# Side-chain swaps in a minibinder for a bleomycin resistance protein

Target, a bleomycin resistance protein from a Poribacteria bacterium: MKLSEKWSGWIPILKAADATRSTAFYCEILGFTKDWEHRFQEGWPLYVSVSRGSLTLHLSEHEGDQAGQVSLFVRVDNVDAVYTEFVSKGLVTETPPKDQDYGVREFHFRDPDGHLLRFGERLANYDETRTP

Starting binder, 88 residues: QRTVEFTLSPRFRRRLLRRLRRMAARGELRSSMLRHSLESLEKSGGILSITVAADGADADSPAARRRVARKAREAIEDIAFMIEAAPN

In silico complex, binder last:
């Protein structure tokens, strides 16, 4: 491999009012794996790392670490399969995946703290030169 | 799951403490992560405890223990970086 600067990816740090609850949501519903957790002292804020594939998220009960609720878009190869998996594990959502005008088939939901998660698949036959 | 205790090098601990104490003197420790880090580093002599998920039935094998130790080191480095780079 040629020498180059490599960025290893983003690690969003999400505010979690209850990181144990949030960890259960991401692991049991969304199929993430808990990597590690840290608490400076019993009764103090919990900080958790969860990951799935190349995605890593941190769930933090600490105050001041985050700017508030965020929106995350996750590109996936088969959005219907992802949706089916999540629903089979207990995800409650109002809408299944739908084709959008901008060439993505997607669905979305909010985590326990209101962070918006969007999962989308690029439609293979979408003409990017097409004007609405 | 396993709890791994990690001791920061004395040089690194001194650097973090100097930064945290400077921020405290300026009233800049607004994050609870930073405030708790300062209190913990002053009390623990640089010991941080990380709980790592242990996989599989062979959690006590030498390979599993090495995997746990590696994950704990990575977690410690991430936490220390967040303390060192925290905005205030």
């Amino acid at each position: 491999m040629k020498l180059s600067e490599k960025w290893s990816g983003w690690i969003p740090i999400l505010k979690a009012a209850d990181a144990t609850r949030s960890t259960a949501f991401y692991c049991e519903i969304l199929g993430f794996t808990k990597d590690w957790e840290h608490r400076f002292q019993e009764g103090w804020p919990l900080y958790v790392s969860v990951s799935r594939g190349s995605l890593t998220l941190h769930l933090s009960e600490h105050e001041g670490d985050q700017a508030g609720q965020v929106s995350l878009f996750v590109r996936v190869d088969n959005v219907d399969a992802v949706y089916t998996e999540f629903v089979s594990k207990g995800l409650v959502t109002e809408t299944p995946p739908k084709d959008q005008d901008y060439g993505v088939r997607e669905f979305h939901f909010r985590d326990p703290d209101g962070h918006l998660l969007r999962f989308g698949e690029r439609l293979a036959n979408y003409d990017e030169t097409r004007t609405p | 799951q396993r709890t791994v205790e990690f001791t920061l090098s004395p040089r690194f601990r001194r650097r973090l403490l100097r930064r945290l104490r400077r921020m405290a003197a300026r009233g800049e420790l607004r994050s609870s992560m930073l405030r708790h880090s300062l209190e913990s580093l002053e009390k623990s002599g640089g010991i941080l405890s990380i709980t790592v998920a242990a996989d599989g039935a062979d959690a006590d094998s030498p390979a599993a223990r090495r995997r746990v130790a590696r994950k704990a080191r990575e977690a410690i480095e991430d936490i220390a970086f967040m303390i060192e780079a925290a905005p205030n």

The site combined target strand residues (Lys34 to His38, Tyr47, His58) with loop residues (Phe40, Trp44, Pro45, His62 to Gln66). The binder's helix 2 lay against the loops, strand 2 paired with the target's backbone, and helix 3 covered target Trp36 and Tyr47.

All structures and binding outcomes here were computed, and none was measured in an experiment. Each trial altered the incumbent, the best design so far, and was compared with it.

## Trial 1: M33H

Binder Met33, in helix 2, packed against target Phe40, Tyr47 and His62. With histidine there, predicted affinity fell. No reliable pose emerged, but a polar ring probably suited this aromatic niche poorly.

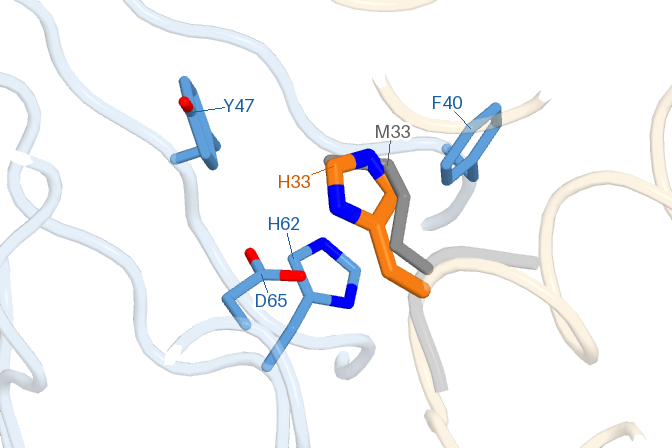
M33H beside target Phe40, Tyr47 and His62, with the old side chain gray, the new one orange and target residues blue. The close-ups each come from a single predicted structure, whose polar contacts are dashed; the description keeps to bonds found in a majority of the models.

## Trial 2: S37F, L48I, A75S, D78E

Binder Ser37 and Leu48 touched target Phe40, while Ala75 rested on target Trp36 and Asp78 grazed it. The swaps were predicted to be harmless but no improvement, so the incumbent stayed. An uncertain pose left this unexplained.

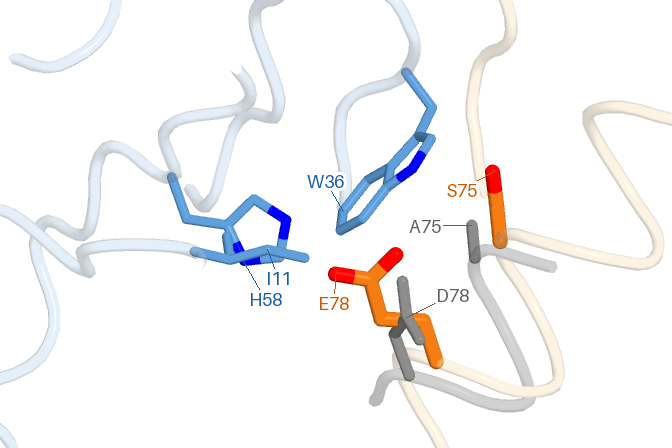
D78E and A75S near target Trp36 and His58.

## Trial 3: M33K, T51E, D78F, F81R

Besides Met33 and Asp78, this trial changed binder Thr51, paired with target Glu37, and Phe81, which had no steady contact. The variant came out behind in the prediction, without a dependable pose. A charge in the aromatic niche may have contributed.

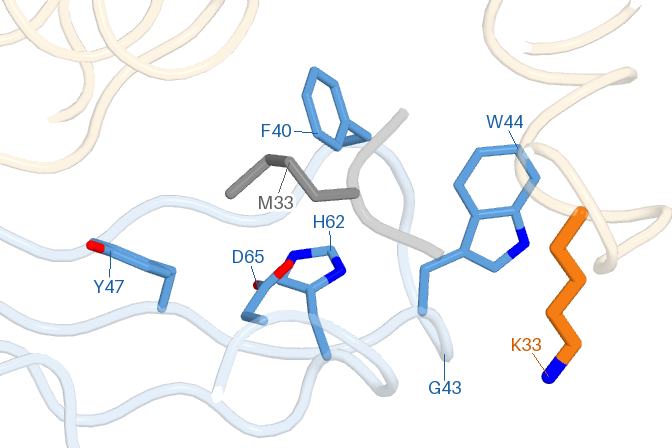
M33K, laid onto the incumbent's pose, near target Phe40, Tyr47 and His62.

## Trial 4: S40Y, S49H, I50T

Binder Ser40 touched target Phe40; on strand 2, Ile50 packed against target His38 and Ser49 brushed it. Predicted affinity was essentially unchanged, and the incumbent remained. The new contacts could not be established.

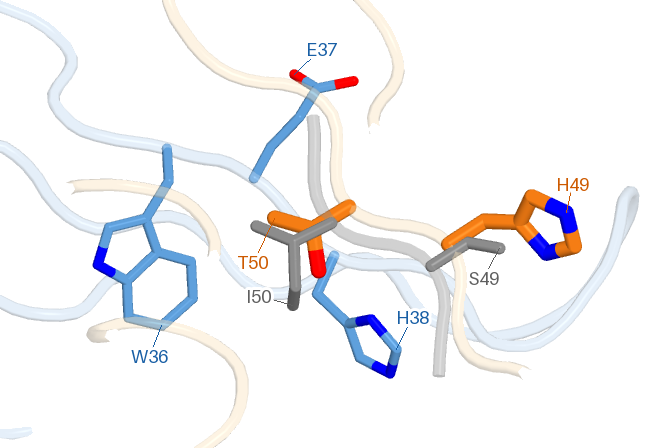
I50T and S49H beside target Trp36, Glu37 and His38.

## Trial 5: E39K, S40V, A75H

Binder Glu39, Ser40 and Ala75 lay against target Trp44, Phe40 and Trp36, respectively. Replacing them was predicted to be harmful. With the pose unresolved, no single swap could be blamed.

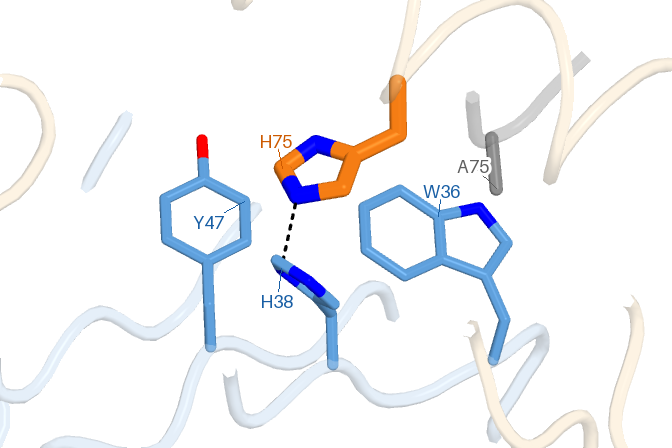
A75H near target Trp36, His38 and Tyr47.

## Trial 6: S32A, L48M, T51R, I79R

Binder Ser32 hydrogen-bonded to target His62 and Glu63, and Ile79 packed on target Trp36 and His38; Leu48 and Thr51 changed too. Predicted affinity dropped. The pose was unreliable, though losing a hydroxyl and placing arginine among rings were both plausible costs.

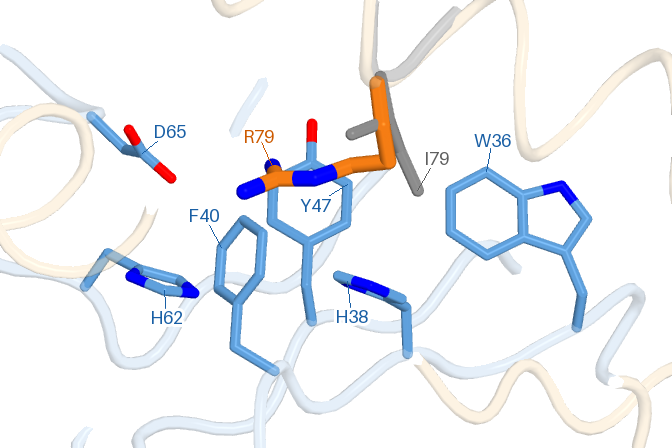
I79R among target Trp36, His38 and Phe40.

## Trial 7: M82K

Binder Met82, in helix 3, rested on target Tyr47. Lysine came out ahead in the prediction, and this variant became the incumbent. Lys82 kept the packing and added a hydrogen bond to Tyr47, probably because it combines a greasy stem with a polar tip. Elsewhere, binder Ala53 gained contact with target Lys34, while binder Ile79 left target Trp36.

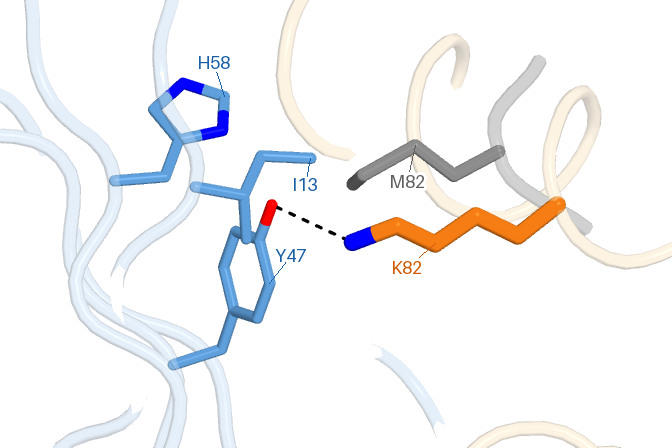
M82K beside target Ile13, Tyr47 and His58.

## Trial 8: S31A, M33V, K71I

Binder Ser31 hydrogen-bonded to target Asp65, Met33 occupied its niche, and Lys71 lay across target Asp35 and Trp36. The set was predicted to be damaging. No trustworthy pose resulted, but alanine lacks serine's hydroxyl and valine lacks methionine's reach.

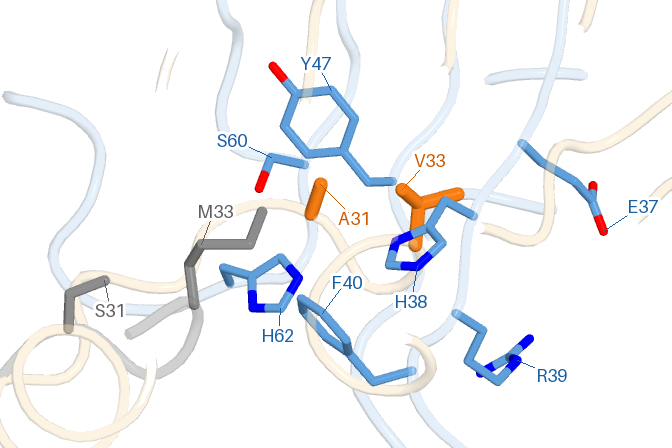
M33V and S31A, laid onto the incumbent's pose, near target Phe40, Tyr47 and His62.

## Trial 9: H36S

Binder His36, in helix 2, nestled against target Phe40, Trp44 and Pro45. Serine lowered predicted affinity. Although the pose was uncertain, so small a side chain probably could not cover those rings.

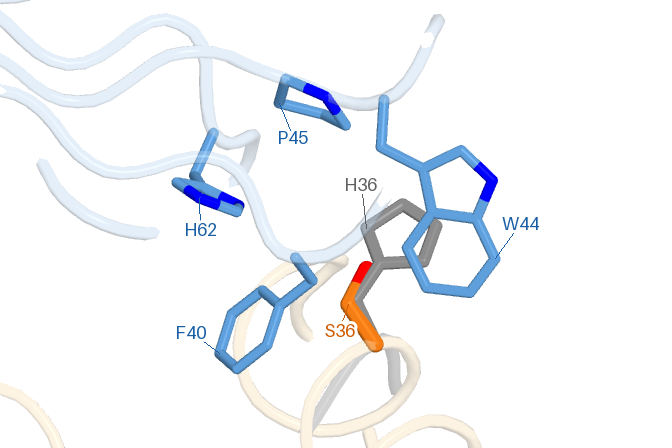
H36S facing target Phe40, Trp44 and Pro45.

## Trial 10: H36L, S49D, I50Y

Binder His36 changed again, along with Ser49 and Ile50 beside target His38. Predicted affinity fell sharply, and no convincing pose was found. Losing the flat histidine ring may have mattered, but the strand swaps could have too.

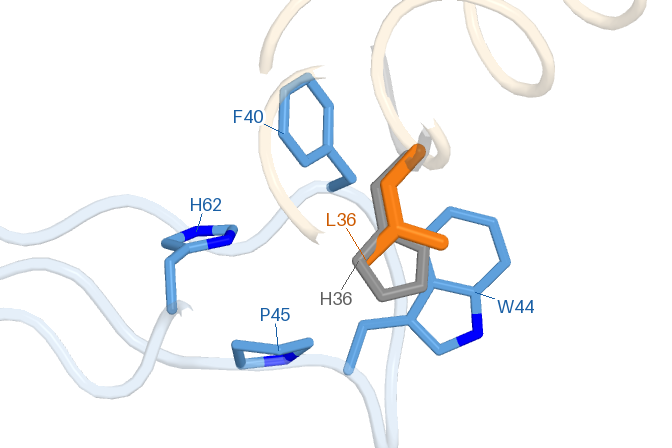
H36L facing target Phe40, Trp44 and Pro45.

## Trial 11: R30K, I50M, A53S, K71R

Binder Arg30 skimmed target Glu63, while Ile50, Ala53 and Lys71 touched the target strand from Lys34 to His38. These chemically mild swaps came out behind in the prediction. Without a settled pose, the cause remained unclear.

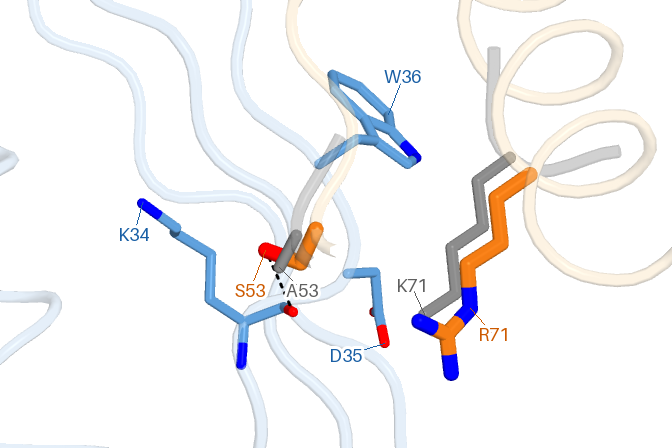
K71R and A53S near target Lys34, Asp35 and Trp36.

## Trial 12: E28R, E74Q, D78V

Binder Glu28 had no steady contact, Glu74 grazed target Trp36, and Asp78 by now hydrogen-bonded to target Tyr47. The swaps were predicted to be advantageous and were carried forward together.

Binder Gln74 packed on Trp36 and hydrogen-bonded to it, Val78 packed on Trp36 and Tyr47, and Arg28 stayed clear. Binder Lys82 traded its Tyr47 hydrogen bond for a salt bridge with target Asp65. Removing acids from an aromatic face likely helped, since charged groups are costly to strip of water.

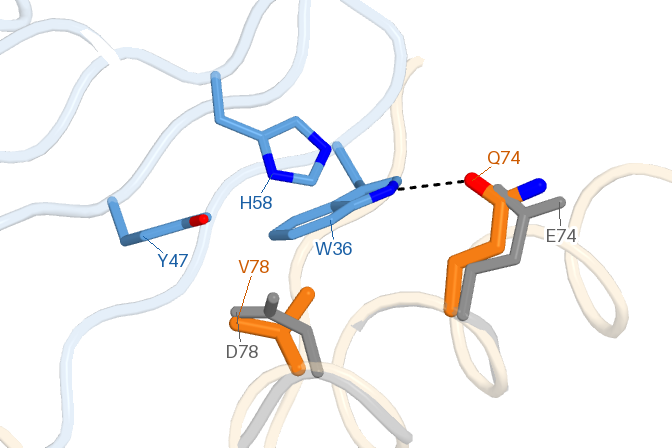
D78V and E74Q against target Trp36 and Tyr47.

## Trial 13: S37A, T51D, K82M

Binder Ser37 touched target Phe40, Thr51 paired with target Glu37, and Lys82 bridged to target Asp65. The combination was predicted to be tolerated, without displacing the incumbent. Binder Ala37 kept its packing, and Asp51 kept the backbone pairing despite nearing a like charge. Met82 lost the salt bridge. These contacts did not explain the even result.

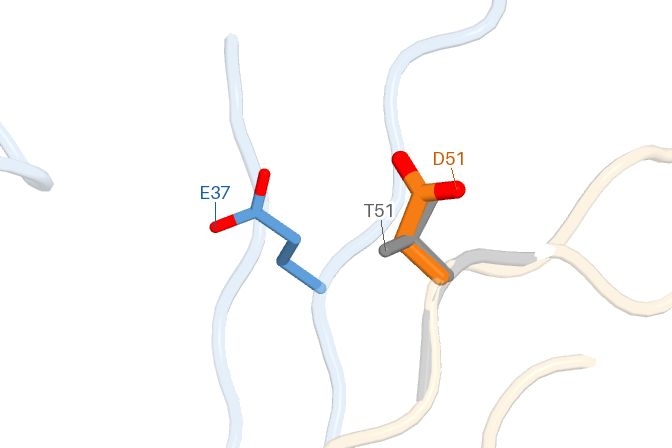
T51D beside target Glu37.

## Trial 14: S40A, Q74S, V78F

Binder Ser40 met target Phe40, while Gln74 and Val78 covered target Trp36. Predicted affinity declined. Binder Ala40 held its contact, but Ser74 scarcely reached Trp36, and Phe78 packed on target Ile13, Tyr47 and His58. Binder Lys71 also left Trp36, so uncovering that ring was the likely cost.

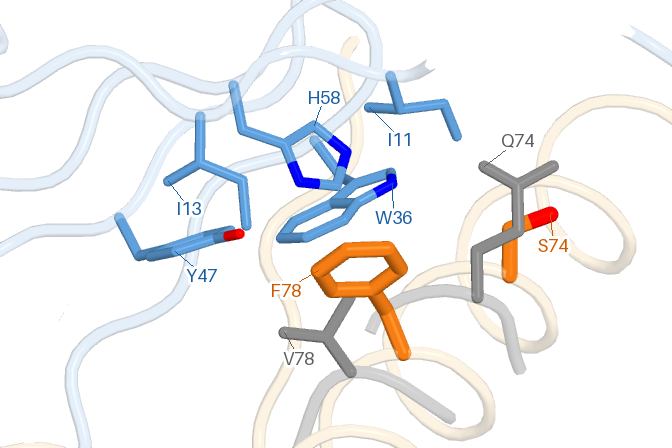
V78F and Q74S near target Trp36, Tyr47 and His58.

## Trial 15: R30H, M33Y, L48T, I79N

Binder Met33, Leu48 and Ile79 all packed on target Phe40, and Arg30 brushed target Glu63 and Gly64. This variant came out far behind in the prediction. Its pose was undetermined, but surrounding Phe40 with polar groups probably hurt.

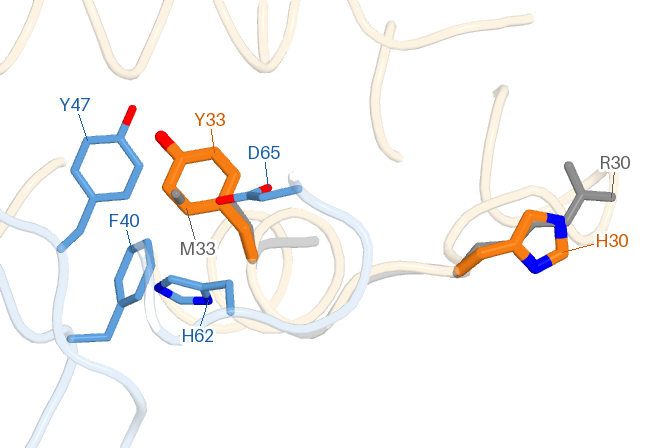
M33Y and R30H near target Phe40, Tyr47 and His62.

## Trial 16: V52Q

Binder Val52, on strand 2, only grazed target Asp35 and Trp36. Glutamine was predicted to be harmful. It touched them just as lightly, and neighbouring contacts shifted a little. Valine's preference for strands may have mattered more than any contact.

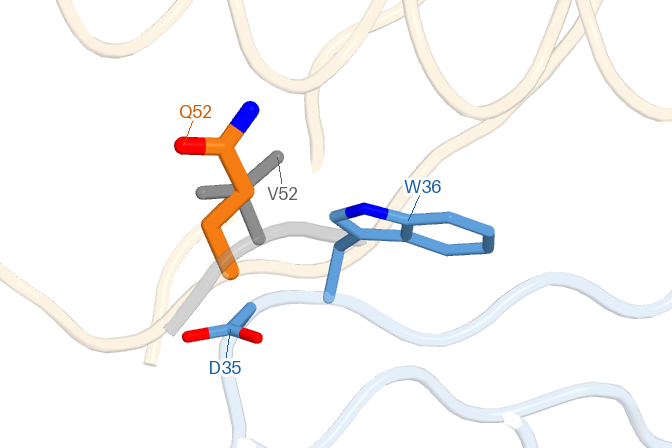
V52Q beside target Asp35 and Trp36.

## Trial 17: M33F, A53P, E77D

Binder Met33 sat in its niche, Ala53 made a backbone hydrogen bond with target Asp35, and Glu77 had no steady contact. Predicted affinity rose greatly, giving a new incumbent.

Binder Phe33 packed on target Phe40 and His62 and kept the backbone bond to His62, though it lost target Tyr47. Pro53 gave up its backbone bond and leaned on target Lys34, while Asp77 stayed clear. Binder Lys71 gained a salt bridge with target Asp35. A large, wholly nonpolar ring plausibly suited the niche, though M33F was never tested alone.

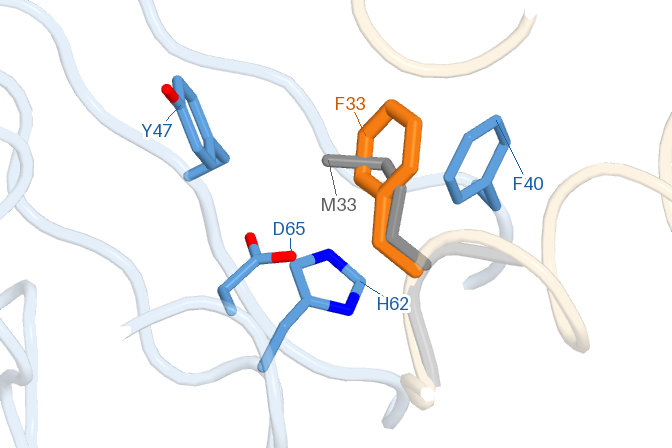
M33F beside target Phe40, Tyr47 and His62.

## Trial 18: S37A, T51K, A75F, I79L

Binder Ser37 and Ile79 touched target Phe40, with Ile79 also on target His38; Thr51 paired with target Glu37, and Ala75 met target Trp36. The swaps were predicted to be helpful and were all kept.

Binder Phe75 spanned Trp36 and His38, Ala37 and Leu79 packed on Phe40, and Lys51 preserved the pairing without forming a salt bridge. Binder Ile50 and Gln74 gained packing on Trp36, while Lys71 exchanged its salt bridge for a hydrogen bond to the backbone of target Asp35. Fuller coverage of Trp36 was a likely contributor.

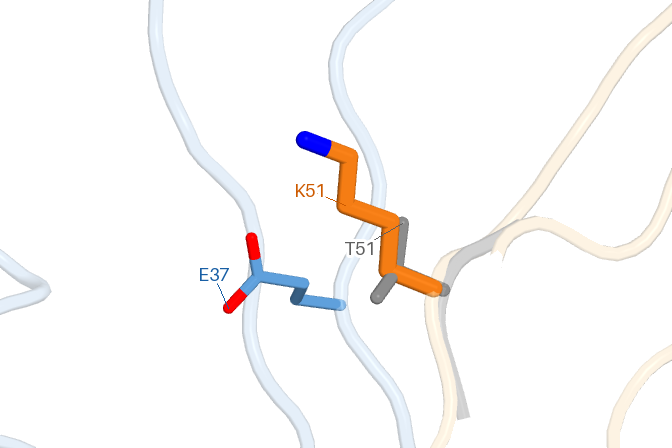
T51K beside target Glu37.

## The final design

The variant from trial 18 was the overall best, with a confidently modelled interface and predicted affinity far above the starting design's.

Final binder: QRTVEFTLSPRFRRRLLRRLRRMAARGRLRSSFLRHALESLEKSGGILSIKVPADGADADSPAARRRVARKARQFIDVLAFKIEAAPN

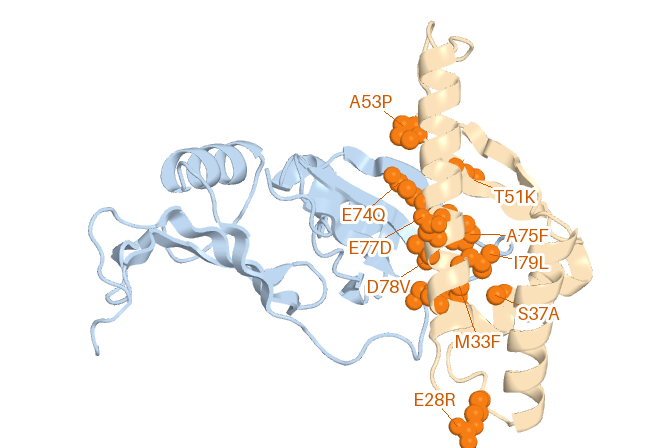
The final complex, with the target pale blue, the binder pale orange and side chains that differ from the start as orange spheres.

## What this target wants from a binder

The predictions favored covering the target's aromatic rings. Around target Phe40, they favored phenylalanine at binder position 33, histidine at 36, small residues at 37 and 40, and aliphatic ones at 48 and 79. Over target Trp36, the best design placed Ile50, Lys71, Gln74, Phe75 and Val78, though most of these preferences came from grouped swaps.

Polar contacts framed this packing. Binder Ser31 and Ser32 hydrogen-bonded to the target's His62 to Asp65 loop, and Lys82 lay on target Tyr47 while reaching Asp65. Binder position 51 paired with target Glu37 through its backbone and accepted varied side chains.

The clearest swaps to avoid were those predicted to be harmful alone: M33H, H36S and V52Q. More tentatively, the predictions disfavored polar groups at binder positions 33 and 79, and changes that uncovered target Trp36.